User: How can a nanobody grip a surface that mixes charged side chains, an exposed tyrosine and glycines that offer little but backbone? That is the problem at this site on TsaE, a bacterial tRNA threonylcarbamoyladenosine biosynthesis protein.

Target sequence: MKKAVGNTSETEPLKLKSRSPRQTQLLGRQIGKLAQRGDILLFTGNLGTGKTCLIQGIAYGLGVKEHPASPSFVIVREYHGRLPLYHIDFYRLDHVEEIAKLGLEEYLYGNGVCAVEWAEKGLEVLPEKNLLVTLNYVSDSDTERAICLEPRGERYLELVKKLKVSLK

Starting nanobody: EVQLVESGGGLVQTGDSLRLSCAASGSISSFDISAWFRQAPGKQRELVARVFNDDRLDYADFAKVRFTISRDTAKQTVYLQMSSLRPEDTAVYYCAVNYGNKFYWGQGTQVTVSS

A model of the two together, with the target as the first chain:
């Protein structure tokens, strides 16, 4: 059996189904409650699958009370709860070289939680240890979403373990 | 406004050990993160290791076995103990800390490992 992030114990993804935007946001709230300084959360999936809804939930779980106005050409948005939340969005970027030039080290290795949308555009310049969250449509359903959480690294295995408990 | 001064770099041979030191101008127990990065010629700066204020550790995969980050709160110093050095470890090593939601960087110390 091949493991994506570890070569010791099993690193099984957590697979969930959400039936609504509200359920997606509730999942985000639980992730935000469990988040720690330095957490890297990567989000993949097509437009409309709920990445932003999930990140809004994470912001609420961190206790973010307001949404600051987006500055002009924003790739990074910063929110303030019990920890900083850096919402990074690669949607407008076409090449990994553009991402490398942005100087994102202070967010990625900083004191807050990074939530990266369209992370597949820059996986090779993002931290190897992360929680990879993939959202997909479910066949024959307008409202259901498949959400797969793949931990990469010991911190994220712990996070998923605690998340499983909190969802029961 | 935190000032950081690295020391301990130099020219060494493959297999040698070195300890890098980073003297801080403030209380290192107040830093949210203390870290070492490195930058080899023509490459992006990369994390070597970091320690959070709750003592949680994060090492790059290449450093996990051979390098150790530590803190000495009595001396306000962050260390990087490097062992089994290889030519691929040749780089400028930078101390960095996160305090007050800002990253502060030292000027760097050169480590050169000859074959």
């Amino acid at each position: 059996m091949k493991k994506a992030v570890g070569n010791t114990s099993e690193t099984e993804p957590l697979k969930l189904k959400s039936r609504s935007p509200r359920q997606t946001q509730l999942l985000g709230r639980q992730i935000g409650k469990l988040a720690q300084r330095g957490d890297i959360l990567l989000f993949t999936g097509n437009l409309g699958t709920g990445k932003t809804c999930l990140i809004q939930g994470i912001a609420y779980g961190l206790g973010v009370k307001e949404h600051p106005a987006s500055p002009s050409f924003v790739i990074v948005r910063e929110y303030h709860g019990r920890l900083p939340l850096y919402h990074i969005d690669f949607y407008r970027l076409d090449h990994v070289e553009e991402i490398a030039k942005l100087g994102l080290e202070e967010y990625l290795y900083g004191n807050g939680v990074c939530a990266v949308e369209w992370a597949e555009k820059g996986l090779e310049v993002l931290p190897e240890k992360n929680l990879l969250v993939t959202l997909n449509y479910v066949s024959d359903s307008d409202t259901e979403r498949a959400i797969c959480l793949e931990p990469r690294g010991e911190r994220y295995l712990e996070l998923v373990k605690k998340l499983k408990v909190s969802l029961k | 406004e935190v000032q950081l001064v690295e020391s301990g770099g130099g020219l060494v041979q493959t297999g040698d050990s070195l300890r890098l030191s980073c003297a801080a101008s403030g209380s290192i127990s107040s830093f949210d993160i203390s870290a070492w990065f490195r930058q080899a010629p023509g490459k992006q700066r990369e994390l070597v290791a970091r320690v959070f204020n709750d003592d949680r550790l994060d090492y790059a995969d290449f450093a996990k076995v051979r390098f150790t980050i530590s803190r000495d709160t009595a001396k306000q110093t962050v260390y990087l103990q490097m062992s089994s050095l290889r030519p691929e470890d040749t780089a400028v090593y930078y101390c960095a800390v996160n305090y007050g939601n800002k990253f502060y960087w030292g000027q760097g110390t050169q480590v050169t490992v000859s074959s």

Model: The binder has to pair charges and cover uncharged surface without stranding polar groups. Numbering is sequential along each chain, with no antibody scheme. In the starting model, the binder's CDR1 and CDR2 meet the target loop holding R37 and G38, while CDR3 and framework residues reach target Y109, at a helix end, and the loop residues G110 and N111. Each step is compared with the parent, the best design so far. All structures and binding effects here are predictions, and experiments might disagree.

User: Binder D32 forms a salt bridge with target R37 and touches N111, R56 hydrogen-bonds to the R37 backbone, and F103 rests on E106, Y109 and G110. What do D32S, R56Y and F103K do together?

Model: The combination ranks far worse. The model cannot place this variant reliably, so its contacts are unknown. Losing a charge pair and an aromatic contact may be too much, but no single substitution can be blamed.

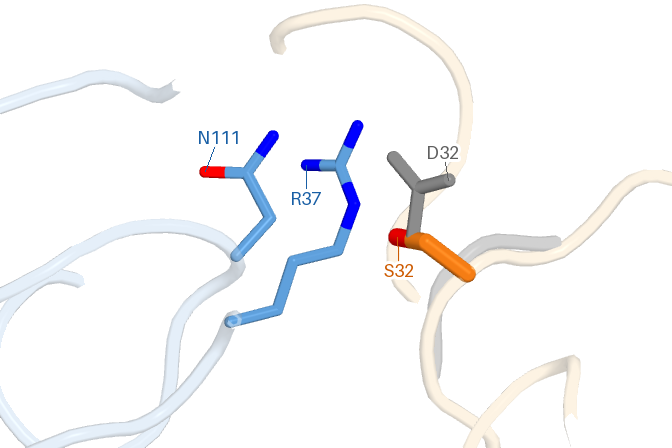
D32S near target R37 and N111, with the variant laid onto the parent's pose, the old side chain gray, the new one orange and target residues blue. Here and below, any dashes link polar atoms that lie close in one sampled model; the text goes by what most predictions agree on, which may be fewer bonds.

User: In CDR2, binder F52 lies against target R37 and G38. What about F52Y?

Model: It ranks about level, so the parent stays. Tyrosine still covers R37, though not G38. Binder N53 and D54 gain polar contacts with R37, while N98 loses target N111 and R56 nears the like-charged target R155. These changes may cancel.

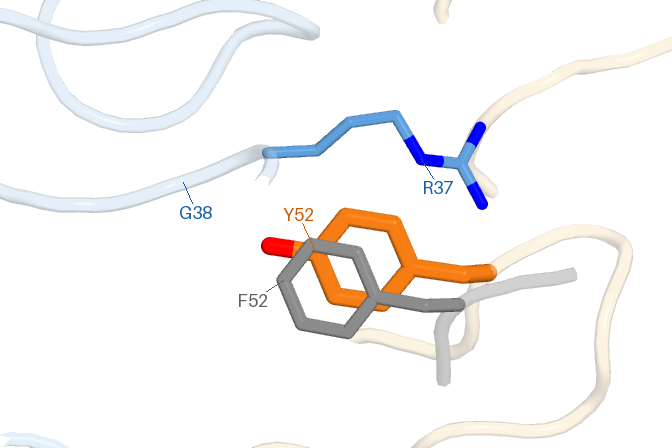
F52Y with target R37 and G38.

User: Binder Y99, in CDR3, has no consistent contact with the target. Does Y99L matter?

Model: The substitution is computed to be neutral and is not kept. Leucine finds no steady partner either, which likely explains the indifference, although binder Q44 now touches target V125.

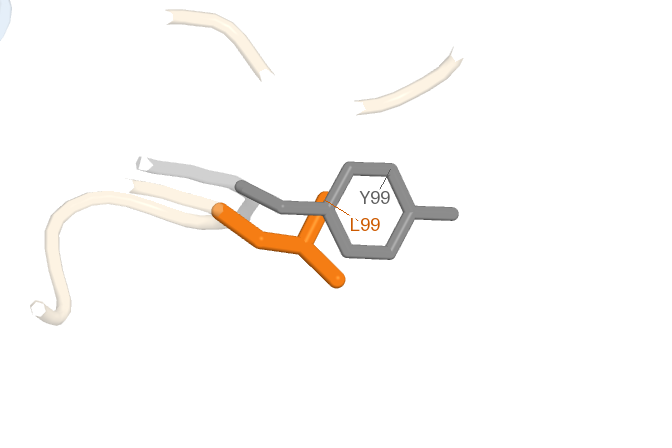
Y99L, with no target residue close enough to draw.

User: Next door, binder N98 touches target N111 and hydrogen-bonds to it. How does N98A fare?

Model: Predicted binding is essentially unchanged, and the parent stands. Alanine only grazes N111, suggesting that the hydrogen bond adds little, perhaps because water serves both amides about as well.

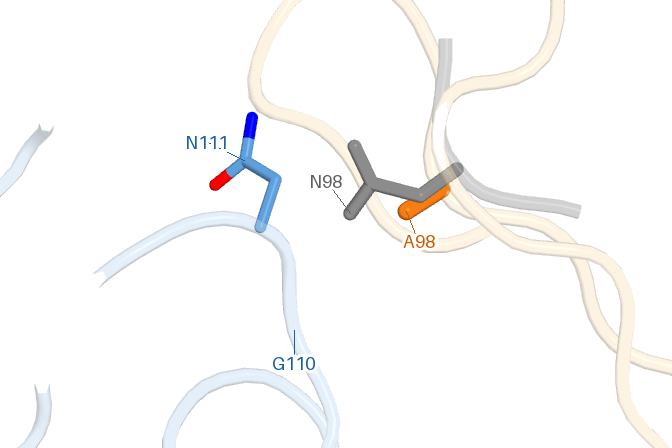
N98A with target G110 and N111.

User: And F52P, replacing the binder's ring over target R37 and G38?

Model: That is inferior by the score. Proline makes no lasting contact, and binder N98 no longer packs against target N111. Its small ring probably cannot reach the surface that phenylalanine covers.

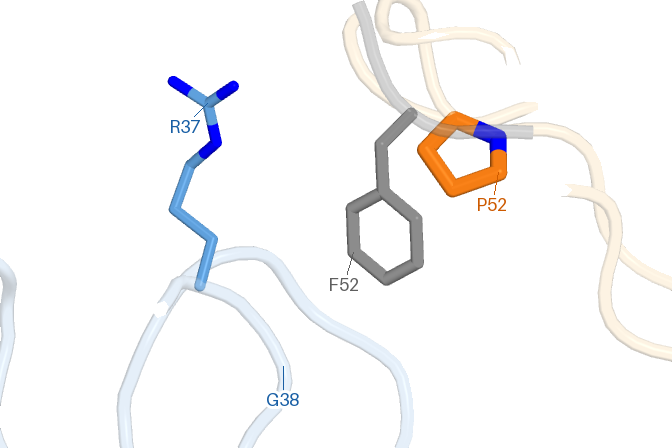
F52P with target R37 and G38.

User: How about F52L at the same contact?

Model: Leucine is predicted to diminish binding. It only brushes R37 and G38, and the N98 hydrogen bond to target N111 disappears, though binder D61 gains a backbone bond to target E128. Hydrophobicity alone seems insufficient: a flat ring may fit better against arginine and glycine.

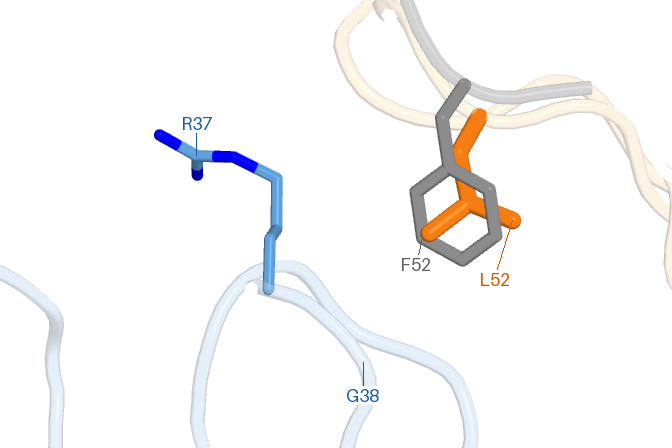
F52L with target R37 and G38.

User: Binder I33 touches target G110 and N111, R50 leans on Y109 and bonds to its backbone, and F52 covers R37 and G38. What happens with I33V, R50G and F52Y?

Model: The trio is computed to be strongly unfavorable, and no trustworthy pose emerges. Since F52Y alone is neutral, suspicion falls on the shortened side chains at 33 and 50, or on the combination.

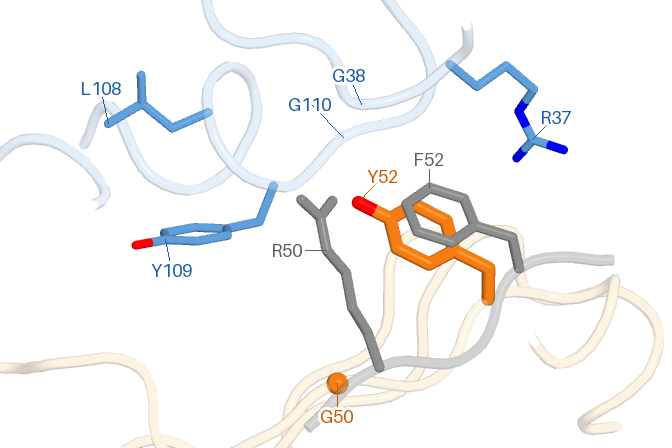
F52Y and R50G with target R37, G38, L108, Y109 and G110.

User: What does F52G do on its own to the contact with target R37 and G38?

Model: It ranks worse than the parent. Glycine holds no steady contact, and binder N98 loses its hydrogen bond to target N111. Removing the side chain presumably leaves the loop uncovered.

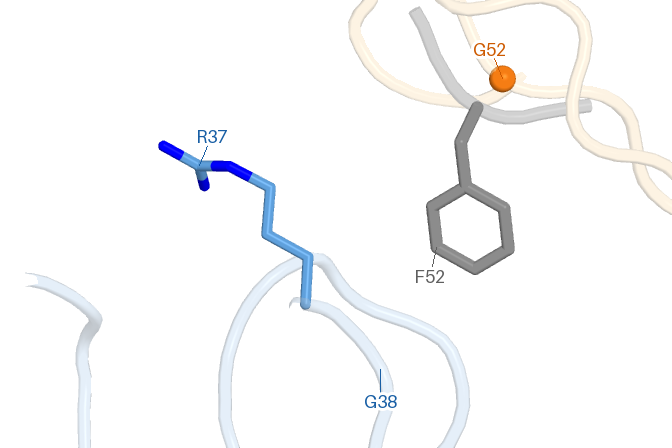
F52G with target R37 and G38.

User: And F52N, with an amide facing those same residues?

Model: By the score, it is far inferior. Asparagine fails to engage the target, and both binder N98 and N101 lose their bonds to target N111. A short polar group apparently cannot replace the ring, and the extra loss at N111 may explain the larger drop.

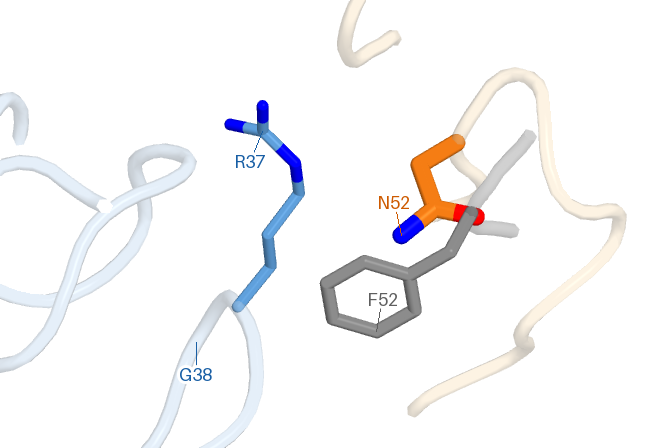
F52N with target R37 and G38.

User: In CDR3, binder F103 rests on target E106, Y109 and G110. What about F103I?

Model: It is predicted to boost binding and becomes the parent. Isoleucine keeps E106 and Y109 but leaves G110. Binder N98 now bonds to the Y109 backbone, R50 lets go of Y109, I33 leaves G110, and Q44 reaches target V125. A compact branched side chain may seat better against this helix, though the mixed contact changes do not prove it.

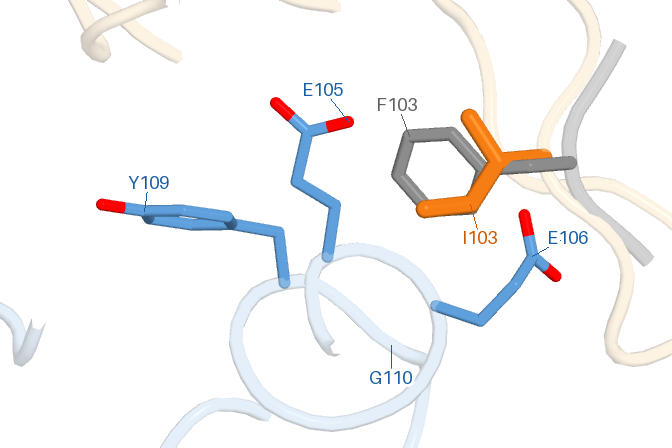
F103I with target E105, E106, Y109 and G110.

User: Binder I33 and F52 now both touch target R37, while N53 has no stable partner. How do I33W, F52W and N53D fare together?

Model: This variant ranks better, and all three substitutions carry forward. W33 lies against target Y109 and hydrogen-bonds to its backbone, W52 spans R37 and G38, and D53 forms a salt bridge with R37. Binder D58 loses its salt bridge to target K129, and N98 its bond to Y109. Broader rings and a complementary charge plausibly outweigh those losses, but the credit cannot be divided.

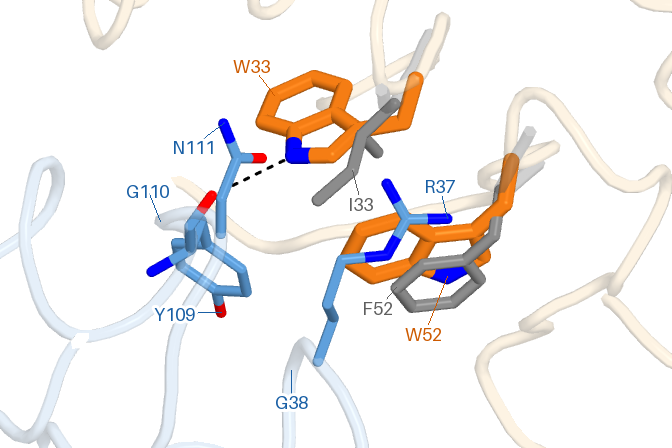
F52W and I33W with target R37, G38, Y109, G110 and N111.

User: In this parent, binder I103 touches target E106 and Y109, with a backbone hydrogen bond to E106. What does I103F do?

Model: The reversion is computed to be unfavorable. Phenylalanine touches the same residues, but the backbone bond is gone, as is a salt bridge from binder R45 to target E105. R50 regains its bond to the Y109 backbone. The bulkier ring may hold the binder off the helix, consistent with the earlier preference for isoleucine.

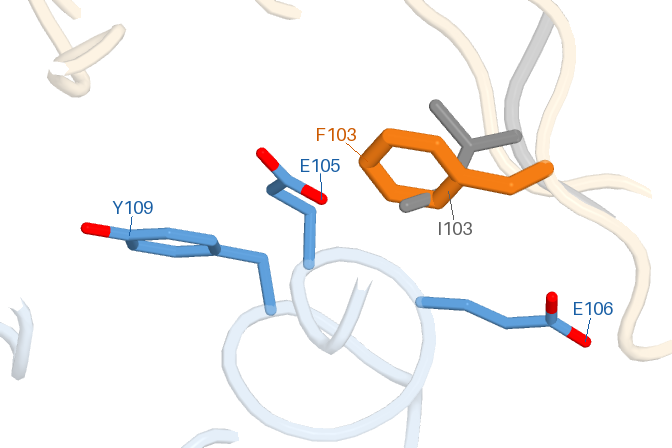
I103F with target E105, E106 and Y109.

User: Binder D54, in CDR2, only skims target R37. What about D54W?

Model: It is inferior to the parent by the score. Tryptophan does settle against R37, and binder R56 touches target R155, but R56 loses its bond to the R37 backbone and Y59 its backbone bond to target K129. The added bulk may displace CDR2, and it also removes a negative charge near the arginine.

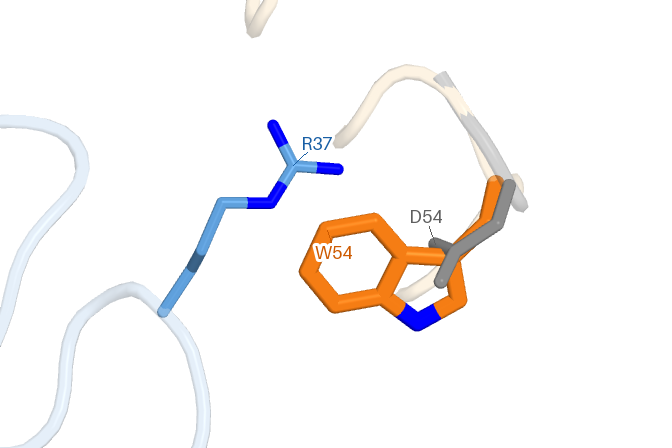
D54W with target R37.

User: Binder N98 currently hydrogen-bonds to target N111. How does N98L compare?

Model: Leucine ranks better and joins the parent. It nestles against G110 and N111. Binder I103 shifts from target Y109 toward E105, and L47 also leaves Y109. Given that alanine is neutral in an earlier parent, the likely lesson is that the hydrogen bond is dispensable, while a larger nonpolar side chain adds useful coverage.

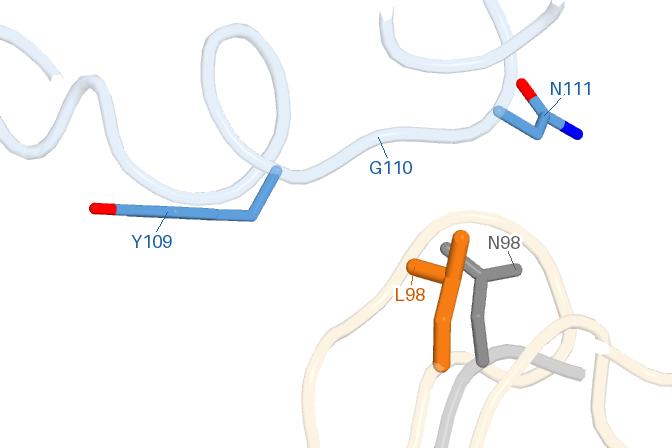
N98L with target Y109, G110 and N111.

User: Binder W52 now spreads over target R37, G38 and N111. What does W52N do?

Model: It is predicted to diminish binding sharply, so the parent stays. Asparagine has no steady contact and the binder shifts. D54 loses a salt bridge with target R37 and R56 a hydrogen bond to Q36. New contacts, from binder L47 to target Y109 and W105 to E105, evidently do not compensate. As with F52N, the ring appears to anchor CDR2.

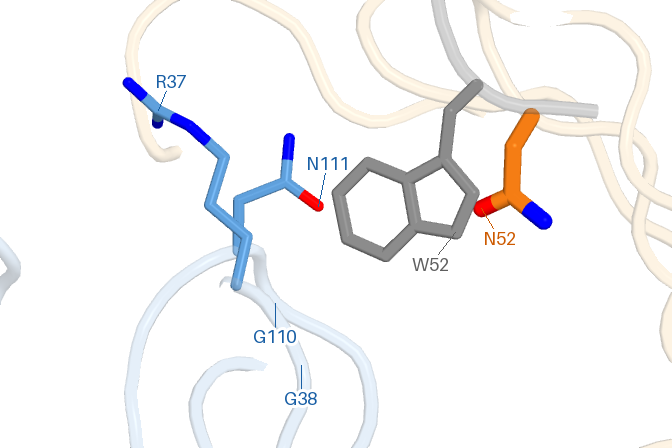
W52N with target R37, G38, G110 and N111.

User: Which design comes out best overall?

Model: The one carrying I33W, F52W, N53D, N98L and F103I. It ranks far better than the start, and its predicted interface is confident.

Final nanobody: EVQLVESGGGLVQTGDSLRLSCAASGSISSFDWSAWFRQAPGKQRELVARVWDDDRLDYADFAKVRFTISRDTAKQTVYLQMSSLRPEDTAVYYCAVLYGNKIYWGQGTQVTVSS

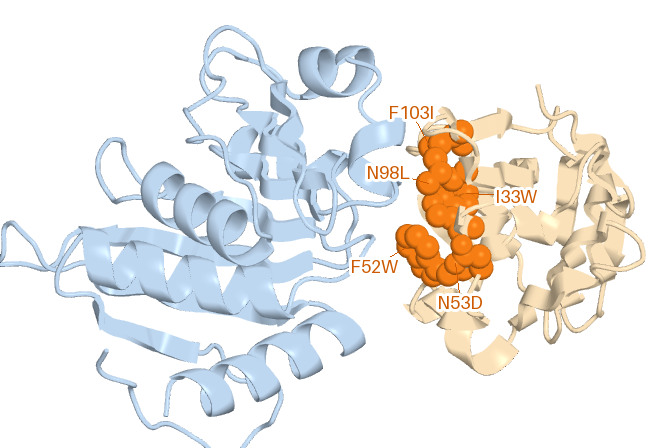
The whole final complex, with the target pale blue, the binder pale orange and side chains that differ from the start as orange spheres.

User: What does this target want from a binder?

Model: The predictions favor a broad aromatic at binder position 52 over target R37 and G38, with aspartates at 32, 53 and 54 pairing with R37. They favor a nonpolar side chain such as leucine at 98 over G110 and N111, and isoleucine rather than phenylalanine at 103 against E105 and E106. Target Y109 takes packing from binder F37 and W33, with W33 also bonding to its backbone, although W33, W52 and D53 are supported as a gain only together.

Polar contacts complete the modelled interface: binder R56 with target Q36 and R37, N101 with N111, Y59 and D61 with K129, and K64 with E154. Position 99 seems tolerant. The predictions argue against small, aliphatic or short polar residues at 52, tryptophan at 54, and stripping several established contacts at once.